# Nanobody substitutions against a Streptomyces anti-sigma factor antagonist

The target is an anti-sigma factor antagonist from Streptomyces.

Target sequence: MNDIPREDRPNHLSVEPRVVDGVLVVAVEGEIDHDVKDVLSQALLFDDRAPAPPRIVADLSGVSFMDSSGVNVFVTAHRRVSGAQGWLRIAGAQESVVRLLRLVGIDEIISCHATVQEALNA

Starting nanobody, numbered sequentially rather than by an antibody scheme: QVQLVESGGGMVQPGGSLRLSCAASGFTISDYLMSWVRRAPGKGPEWVSTISGGSGYTNYADSVKGRFTISRDNAKNTLYLQMNSLKPEDTALYYCAAFLSIDYFGHWGQGTQVTVSS

A model of the two together, with the target as the first chain:
């Protein structure tokens, strides 16, 4: 209700977690807007009882759109992960998403990589 | 419907201060990154500052670092920009912005004029 309406709002956001060498890789597909912010936020949670710091790669190669509520989810997740001595990296973001991250100055705190493999090896 | 209303602009001498406000309605700013953007006469939009919804993250353009402070009051759904040590080059129409659509120039208020002159 509090979001700007979009015609034919696709509420489909798919998140597919997998673990690669102790790194949580979250593959995200669809459009990230306010309606799905909680789904995205939950996918970036980690077990703070785990002995190792959280290491997360958000694979945004399947994301065609993100608004500033989505960017806010990533900033919040980044703070939580960093507070637990871990890291959060973005991989595969399309041109429109990279432009938004740059416009709001978030690319300076959350590193963005062209591929998941590059994000894993950073 | 989304609405952003800026206020607090005016005329001030170099070295002076102003505090801008942006009242938002139709959405909850605590869920969004919010920004200030300005347009000097005859120029395109220039990003000034960004603040996160609840994480305490802020960032500033180099031209205003150390002089401007962005803040928000989520209970009042209002964004602020404290502008100190103002210079003539800060003269511009100031907008608050929420990037809510694919068109990254889409949701601005009407702006509030800041004029810094002797």

All structures and binding outcomes here are computed, not measured, with designs compared by a model's interface score.

## 1. p.Leu100His

The variant p.Leu100His is far inferior by the score to the starting design, which remains the incumbent. Leu100, in the binder's CDR3, rests against target Ile4; with histidine there, the model finds no reliable pose. A polar ring may suit this spot poorly, although that small contact hardly explains so large a drop.

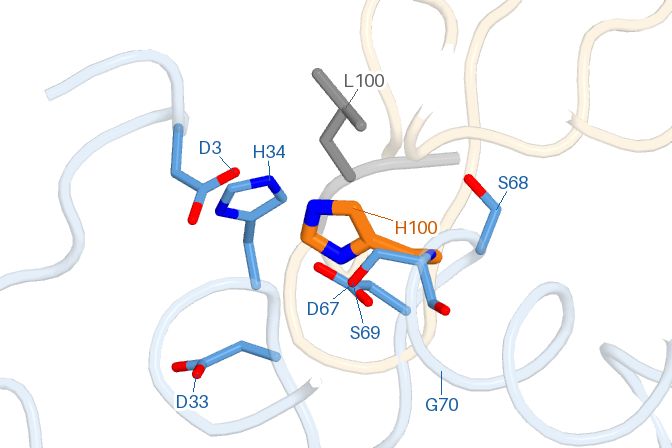
p.Leu100His overlaid on the earlier pose, with the old side chain gray, the new one orange, and target residues including His34, Asp67, Ser68 and Ser69 blue. Dashes in these pictures mark polar contacts in a single prediction; some don't hold up in repeat predictions, and the text doesn't count them.

## 2. p.Leu33Phe

By the score, p.Leu33Phe is far inferior. Leu33 of CDR1 hydrogen-bonds through its backbone to target Ser68, while its side chain sits among target Val71, Asn72, Val104 and Ile106. The variant cannot be placed with confidence. Phenylalanine is also hydrophobic, so its larger, rigid ring is the likely problem.

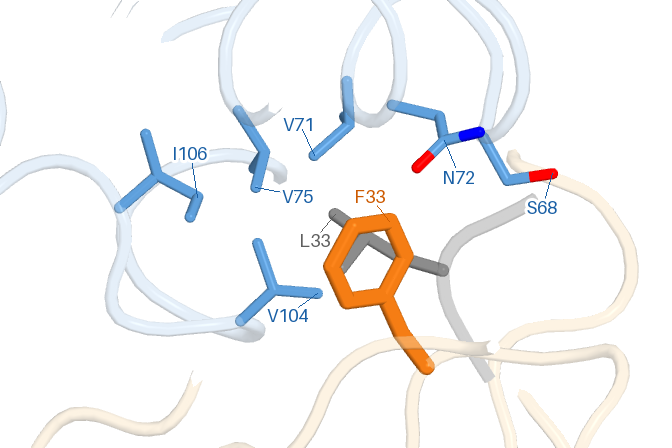
p.Leu33Phe beside target Ser68, Val71, Asn72, Val75, Val104 and Ile106.

## 3. p.Ser35Gly

With p.Ser35Gly, the design is far inferior to the incumbent. Ser35, at the end of CDR1, only grazes target Val104, yet glycine leaves no dependable pose. The contacts do not explain this; the serine may support the nanobody's own structure.

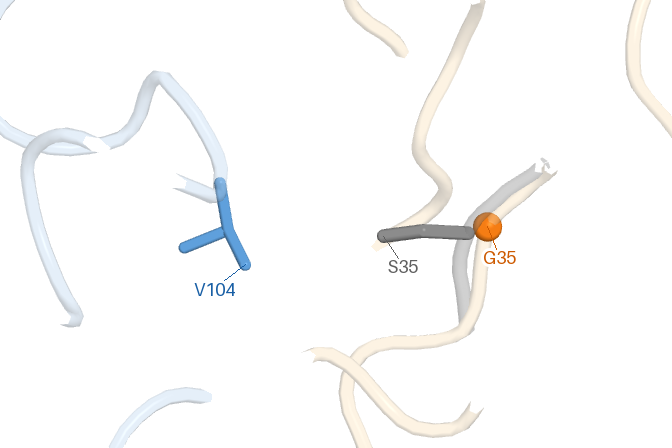
p.Ser35Gly overlaid on the earlier pose, near target Val104.

## 4. p.Tyr57Trp

The substitution p.Tyr57Trp is far superior by the score and gives a new incumbent. In CDR2, Tyr57 lies against target Val75, Ile106 and Ile109 and hydrogen-bonds to the backbone of target Gly105. Tryptophan gives up that bond but extends the packing to target Val104 and Gly105, so its broader ring may cover this nonpolar patch better.

Nearby, binder Asn59 gains a hydrogen bond to the backbone of target Val104 and loses its bond to target Glu108. Binder Leu33 also loses contact with target Ile106.

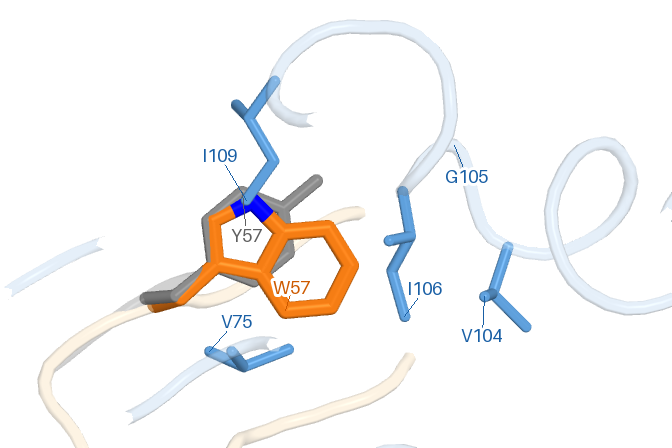
p.Tyr57Trp with target Val75, Val104, Gly105, Ile106 and Ile109.

## 5. p.Leu33Phe + p.Gly106Gln

Together, p.Leu33Phe + p.Gly106Gln are far inferior by the score. The incumbent's Leu33 holds target Ser68, Val71 and Asn72, whereas Gly106 of CDR3 has no lasting contact. No credible pose emerges for the variant. Phenylalanine alone has the same effect in variant 2, making it the likelier cause, though the glutamine is not tested separately.

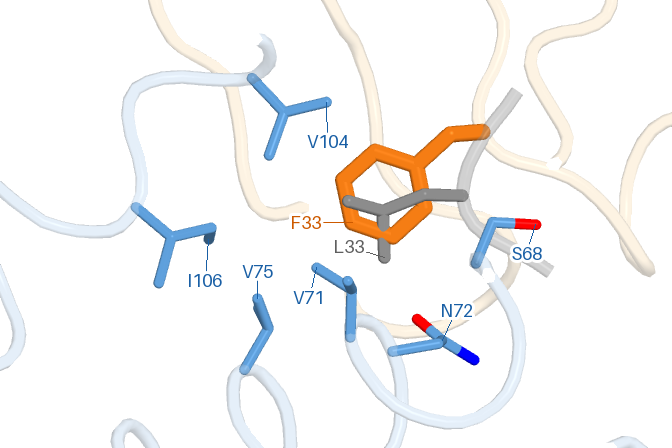
p.Leu33Phe among target Ser68, Val71, Asn72, Val75, Val104 and Ile106.

## 6. p.Gly26Asp

The score is essentially unchanged by p.Gly26Asp, and the incumbent stays. Neither residue at this CDR1 position makes a steady contact, so the new charge has no apparent partner on the target. Binder Phe99 picks up a contact with target Leu103, without evident benefit.

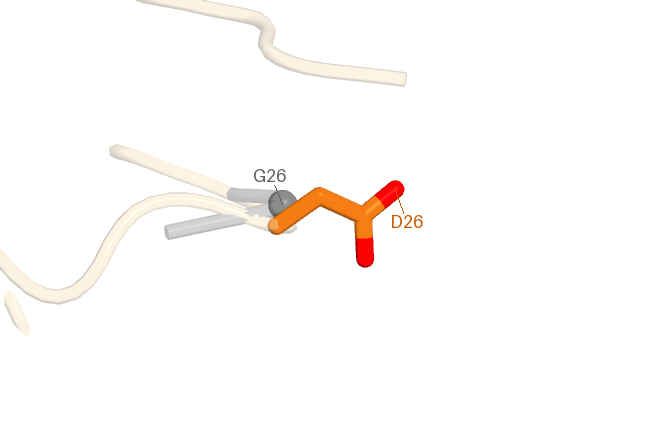
p.Gly26Asp, with no target residue close enough to be drawn.

## 7. p.Leu33Arg

The variant p.Leu33Arg is far inferior by the score. Leucine's backbone bonding to target Ser68 and packing against target Val71 and Asn72 give way to an uncertain pose. Burying a long, charged side chain in largely nonpolar surroundings is probably too costly.

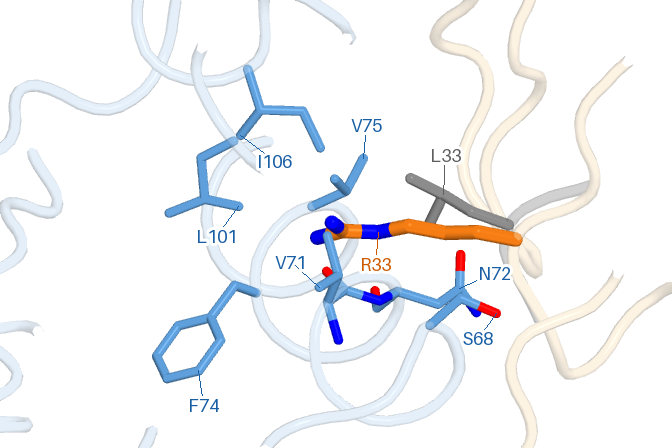
p.Leu33Arg overlaid on the earlier pose, with target residues including Ser68, Val71, Asn72 and Phe74.

## 8. p.Leu33Asn

Against the incumbent, p.Leu33Asn is far inferior. Where leucine sits against target Ser68, Val71 and Asn72, asparagine yields no trustworthy placement. It is close to leucine in size but polar. Taken with phenylalanine and arginine, this suggests that the site needs both a modest size and a nonpolar side chain.

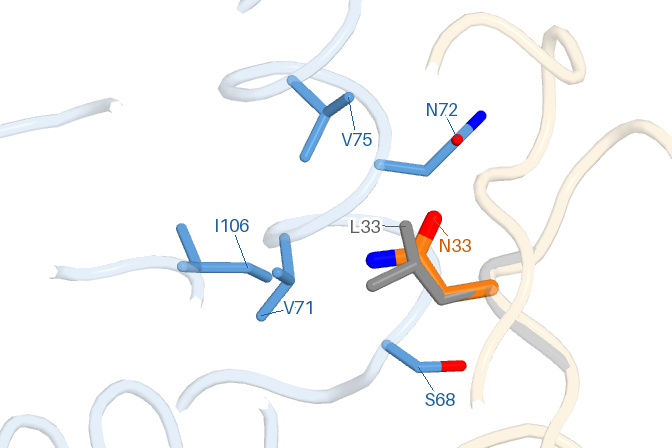
p.Leu33Asn overlaid on the earlier pose, near target Ser68, Val71, Asn72, Val75 and Ile106.

## 9. p.Gly56Asp + p.Ala98Thr

The pair p.Gly56Asp + p.Ala98Thr is superior by the score, and both substitutions enter the incumbent. Gly56 of CDR2 reaches target Arg79 through a backbone hydrogen bond; aspartate instead lies against the arginine and forms a salt bridge. In CDR3, Ala98 has a backbone hydrogen bond to target Ser68, which threonine only brushes. The charge pairing is the more plausible source of the gain, but neither substitution is isolated.

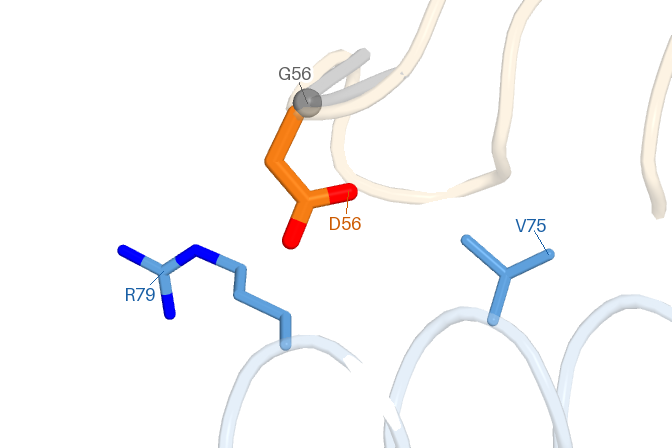
p.Gly56Asp with target Val75 and Arg79.

## 10. p.Ser101Ala

By the score, p.Ser101Ala is level with the incumbent and is not kept. Ser101 of CDR3 skims target Phe65 and Leu100, and alanine skims only the latter, so the hydroxyl seems to contribute little. A salt bridge appears between binder Asp103 and target Arg99, showing that a new charge pair need not improve predicted binding.

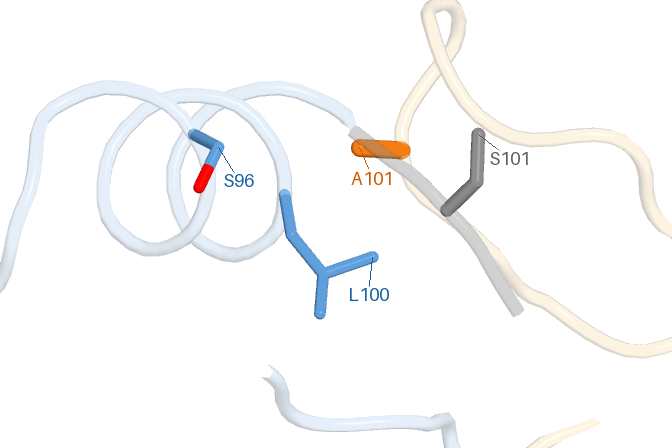
p.Ser101Ala near target Ser96 and Leu100, with the old binder overlaid on the new pose.

## 11. p.Tyr32Thr

The substitution p.Tyr32Thr is inferior by the score. Tyr32 of CDR1 lies against target His34, Ser68 and Ser69. Threonine keeps the Ser68 contact and hydrogen-bonds to Ser69 but no longer reaches His34. Binder Asp31 also loses its hydrogen bond and packing with that histidine, and binder Leu100 leaves target Asp67. The new bond apparently cannot repay these losses.

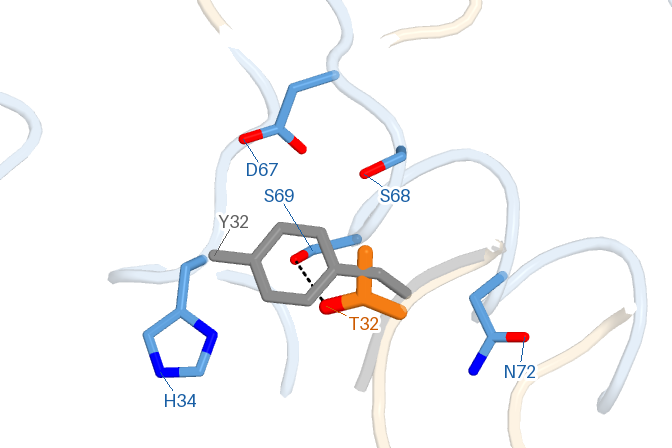
p.Tyr32Thr with target His34, Asp67, Ser68, Ser69 and Asn72.

## 12. p.Trp57Tyr

The reversion p.Trp57Tyr is about equal by the score, so Trp57 stays. Tryptophan covers target Val75, Gly105, Ile106 and Ile109. Tyrosine keeps the isoleucine contacts and hydrogen-bonds to the target backbone at Val104 and Gly105.

The large advantage of tryptophan in variant 4 thus depends on context. With binder Asp56 and Thr98 present, either ring serves, perhaps because the neighbouring salt bridge now steadies CDR2.

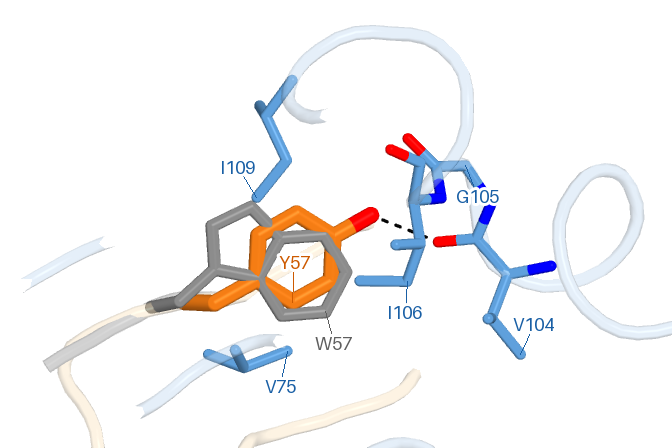
p.Trp57Tyr beside target Val75, Val104, Gly105, Ile106 and Ile109.

## 13. p.Tyr32Leu

With p.Tyr32Leu, the design is inferior to the incumbent. Leucine preserves tyrosine's packing against target Ser68 and Ser69 but misses target His34, and binder Asp31 again loses its hold on that histidine. A polar and a nonpolar replacement now share the same defect, suggesting that the tyrosine ring both contacts His34 and helps position it for Asp31.

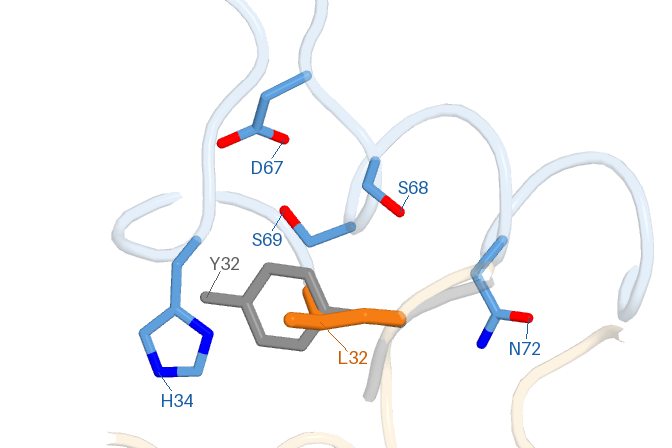
p.Tyr32Leu with target His34, Asp67, Ser68, Ser69 and Asn72.

## 14. p.Leu100Ala

The variant p.Leu100Ala is superior by the score and becomes the incumbent. Binder Leu100 contacts target Asp67, while the smaller alanine meets both Phe65 and Asp67. Next door, binder Ser101 now hydrogen-bonds to the backbone of target Met66 through its own backbone and its hydroxyl, and it touches target Ser96.

Removing bulk probably lets CDR3 settle closer to the target's main chain. That reading also fits the poor result with the bulky histidine in variant 1.

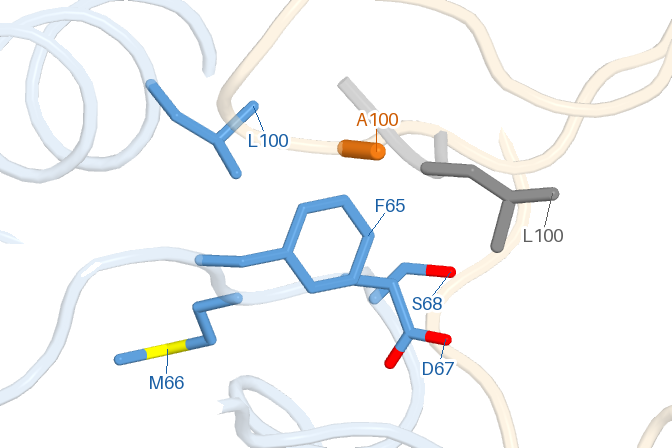
p.Leu100Ala with target Phe65, Met66, Asp67, Ser68 and Leu100.

## 15. p.Phe99Ile + p.Ser101Ala

The combination p.Phe99Ile + p.Ser101Ala is on a par with the incumbent and is not carried forward. In CDR3, isoleucine keeps Phe99's backbone bond to target Ser68 and its contact with target Leu100, exchanging target Val104 for Leu103. Ala101 lacks serine's hydroxyl bond but retains the backbone pairing with target Met66 and the packing against target Ser96, Val97 and Leu100. These side chains seem able to vary while the main-chain bonds survive.

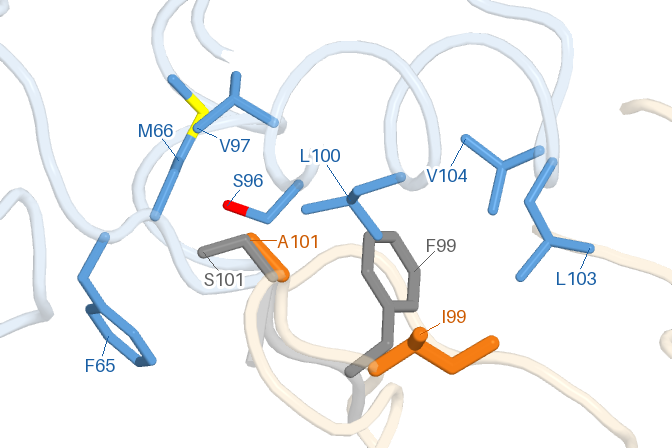
p.Phe99Ile + p.Ser101Ala with target residues including Met66, Ser96, Leu100, Leu103 and Val104.

## 16. p.Phe99Trp + p.Ser101Tyr

By the score, p.Phe99Trp + p.Ser101Tyr is inferior. Trp99 touches target Ser68, Val71 and Leu100 but lacks phenylalanine's backbone bond to Ser68. Tyr101 keeps none of serine's steady contacts, including the bonds to target Met66, and binder Ile102 comes away from target Phe65. The added bulk probably displaces CDR3, although the blame cannot be assigned to either substitution alone.

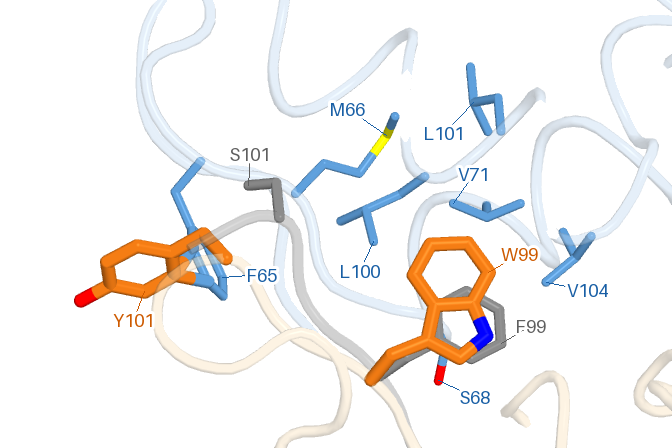
p.Phe99Trp + p.Ser101Tyr with target residues including Phe65, Met66, Ser68, Val71 and Leu100.

## 17. p.Asn59Leu

The substitution p.Asn59Leu gives a design inferior by the score. Asn59 of CDR2 hydrogen-bonds to the backbone of target Val104; leucine has no amide for this and simply rests against target Gly105. Binder Trp47 and Thr50 lose target Val104, and binder Phe99 loses target Leu100, although binder Leu33 gains target Val104 and Ile106. The asparagine may help align the surrounding nonpolar contacts.

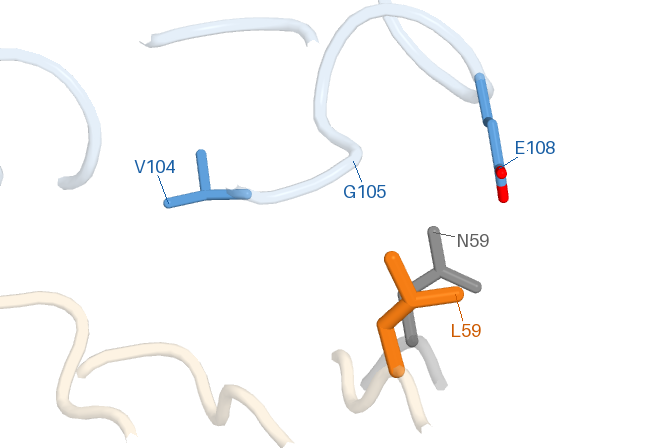
p.Asn59Leu beside target Val104, Gly105 and Glu108.

## 18. p.Ala100Leu + p.Phe105Ile

The pair p.Ala100Leu + p.Phe105Ile is inferior to the incumbent. Leucine touches target Phe65 and Asp67 as alanine does, but binder Ser101 loses its bonds to target Met66 and its contact with target Ser96. Phe105 of CDR3 only grazes target Leu103, and isoleucine makes no steady contact. The Ser101 losses reverse the gains of variant 14, which points to the leucine, though the isoleucine may contribute.

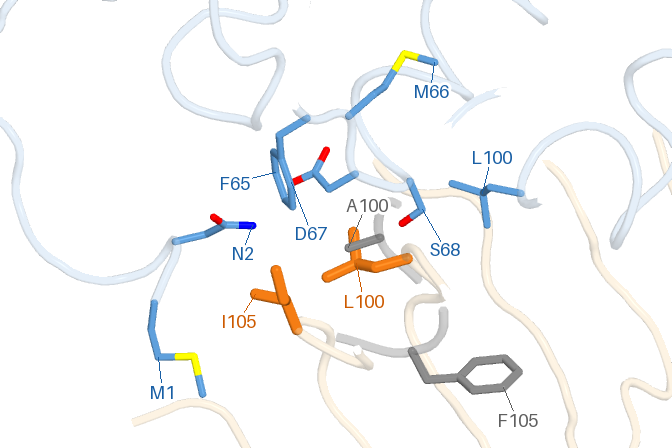
p.Ala100Leu + p.Phe105Ile with target residues including Phe65, Met66, Asp67, Ser68 and Leu100.

## The final design and what the target favors

The best design is variant 14, carrying p.Gly56Asp + p.Tyr57Trp + p.Ala98Thr + p.Leu100Ala. It is far superior to the start by the score, and its interface is predicted with confidence.

Final sequence: QVQLVESGGGMVQPGGSLRLSCAASGFTISDYLMSWVRRAPGKGPEWVSTISGGSDWTNYADSVKGRFTISRDNAKNTLYLQMNSLKPEDTALYYCATFASIDYFGHWGQGTQVTVSS

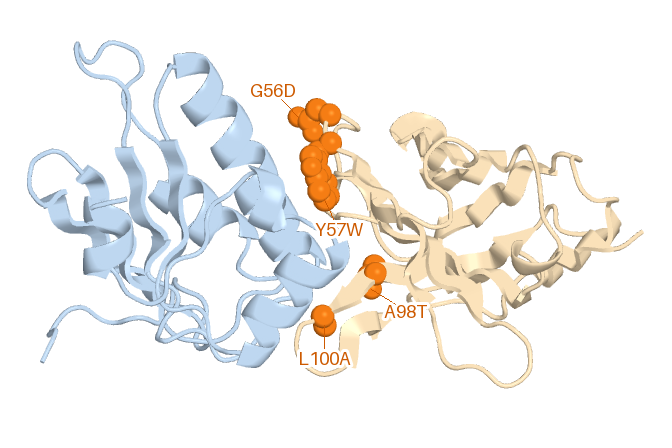
The whole final complex, with the target pale blue, the binder pale orange and the side chains that differ from the start as orange spheres.

The predictions favor a binder that pairs its backbone with target Ser68 and Met66 and covers the nonpolar helical surface beside them. In CDR1, they favor Leu33 against target Val71 and Asn72, with Tyr32 and Asp31 engaging target His34.

In CDR2, they favor tryptophan or tyrosine at position 57 over target Ile106 and Ile109, and Asn59 bonded to the target backbone. Aspartate at position 56 appears well matched to target Arg79, although its gain is seen only together with Thr98.

In CDR3, they favor a nonpolar residue such as phenylalanine or isoleucine at position 99, followed by small ones: alanine at 100, and serine or alanine at 101.

The predictions argue against aromatic, charged or polar replacements for binder Leu33, smaller residues at 32, glycine at 35, leucine at 59, and extra bulk across 99 to 101, where it seems to keep the two backbones apart.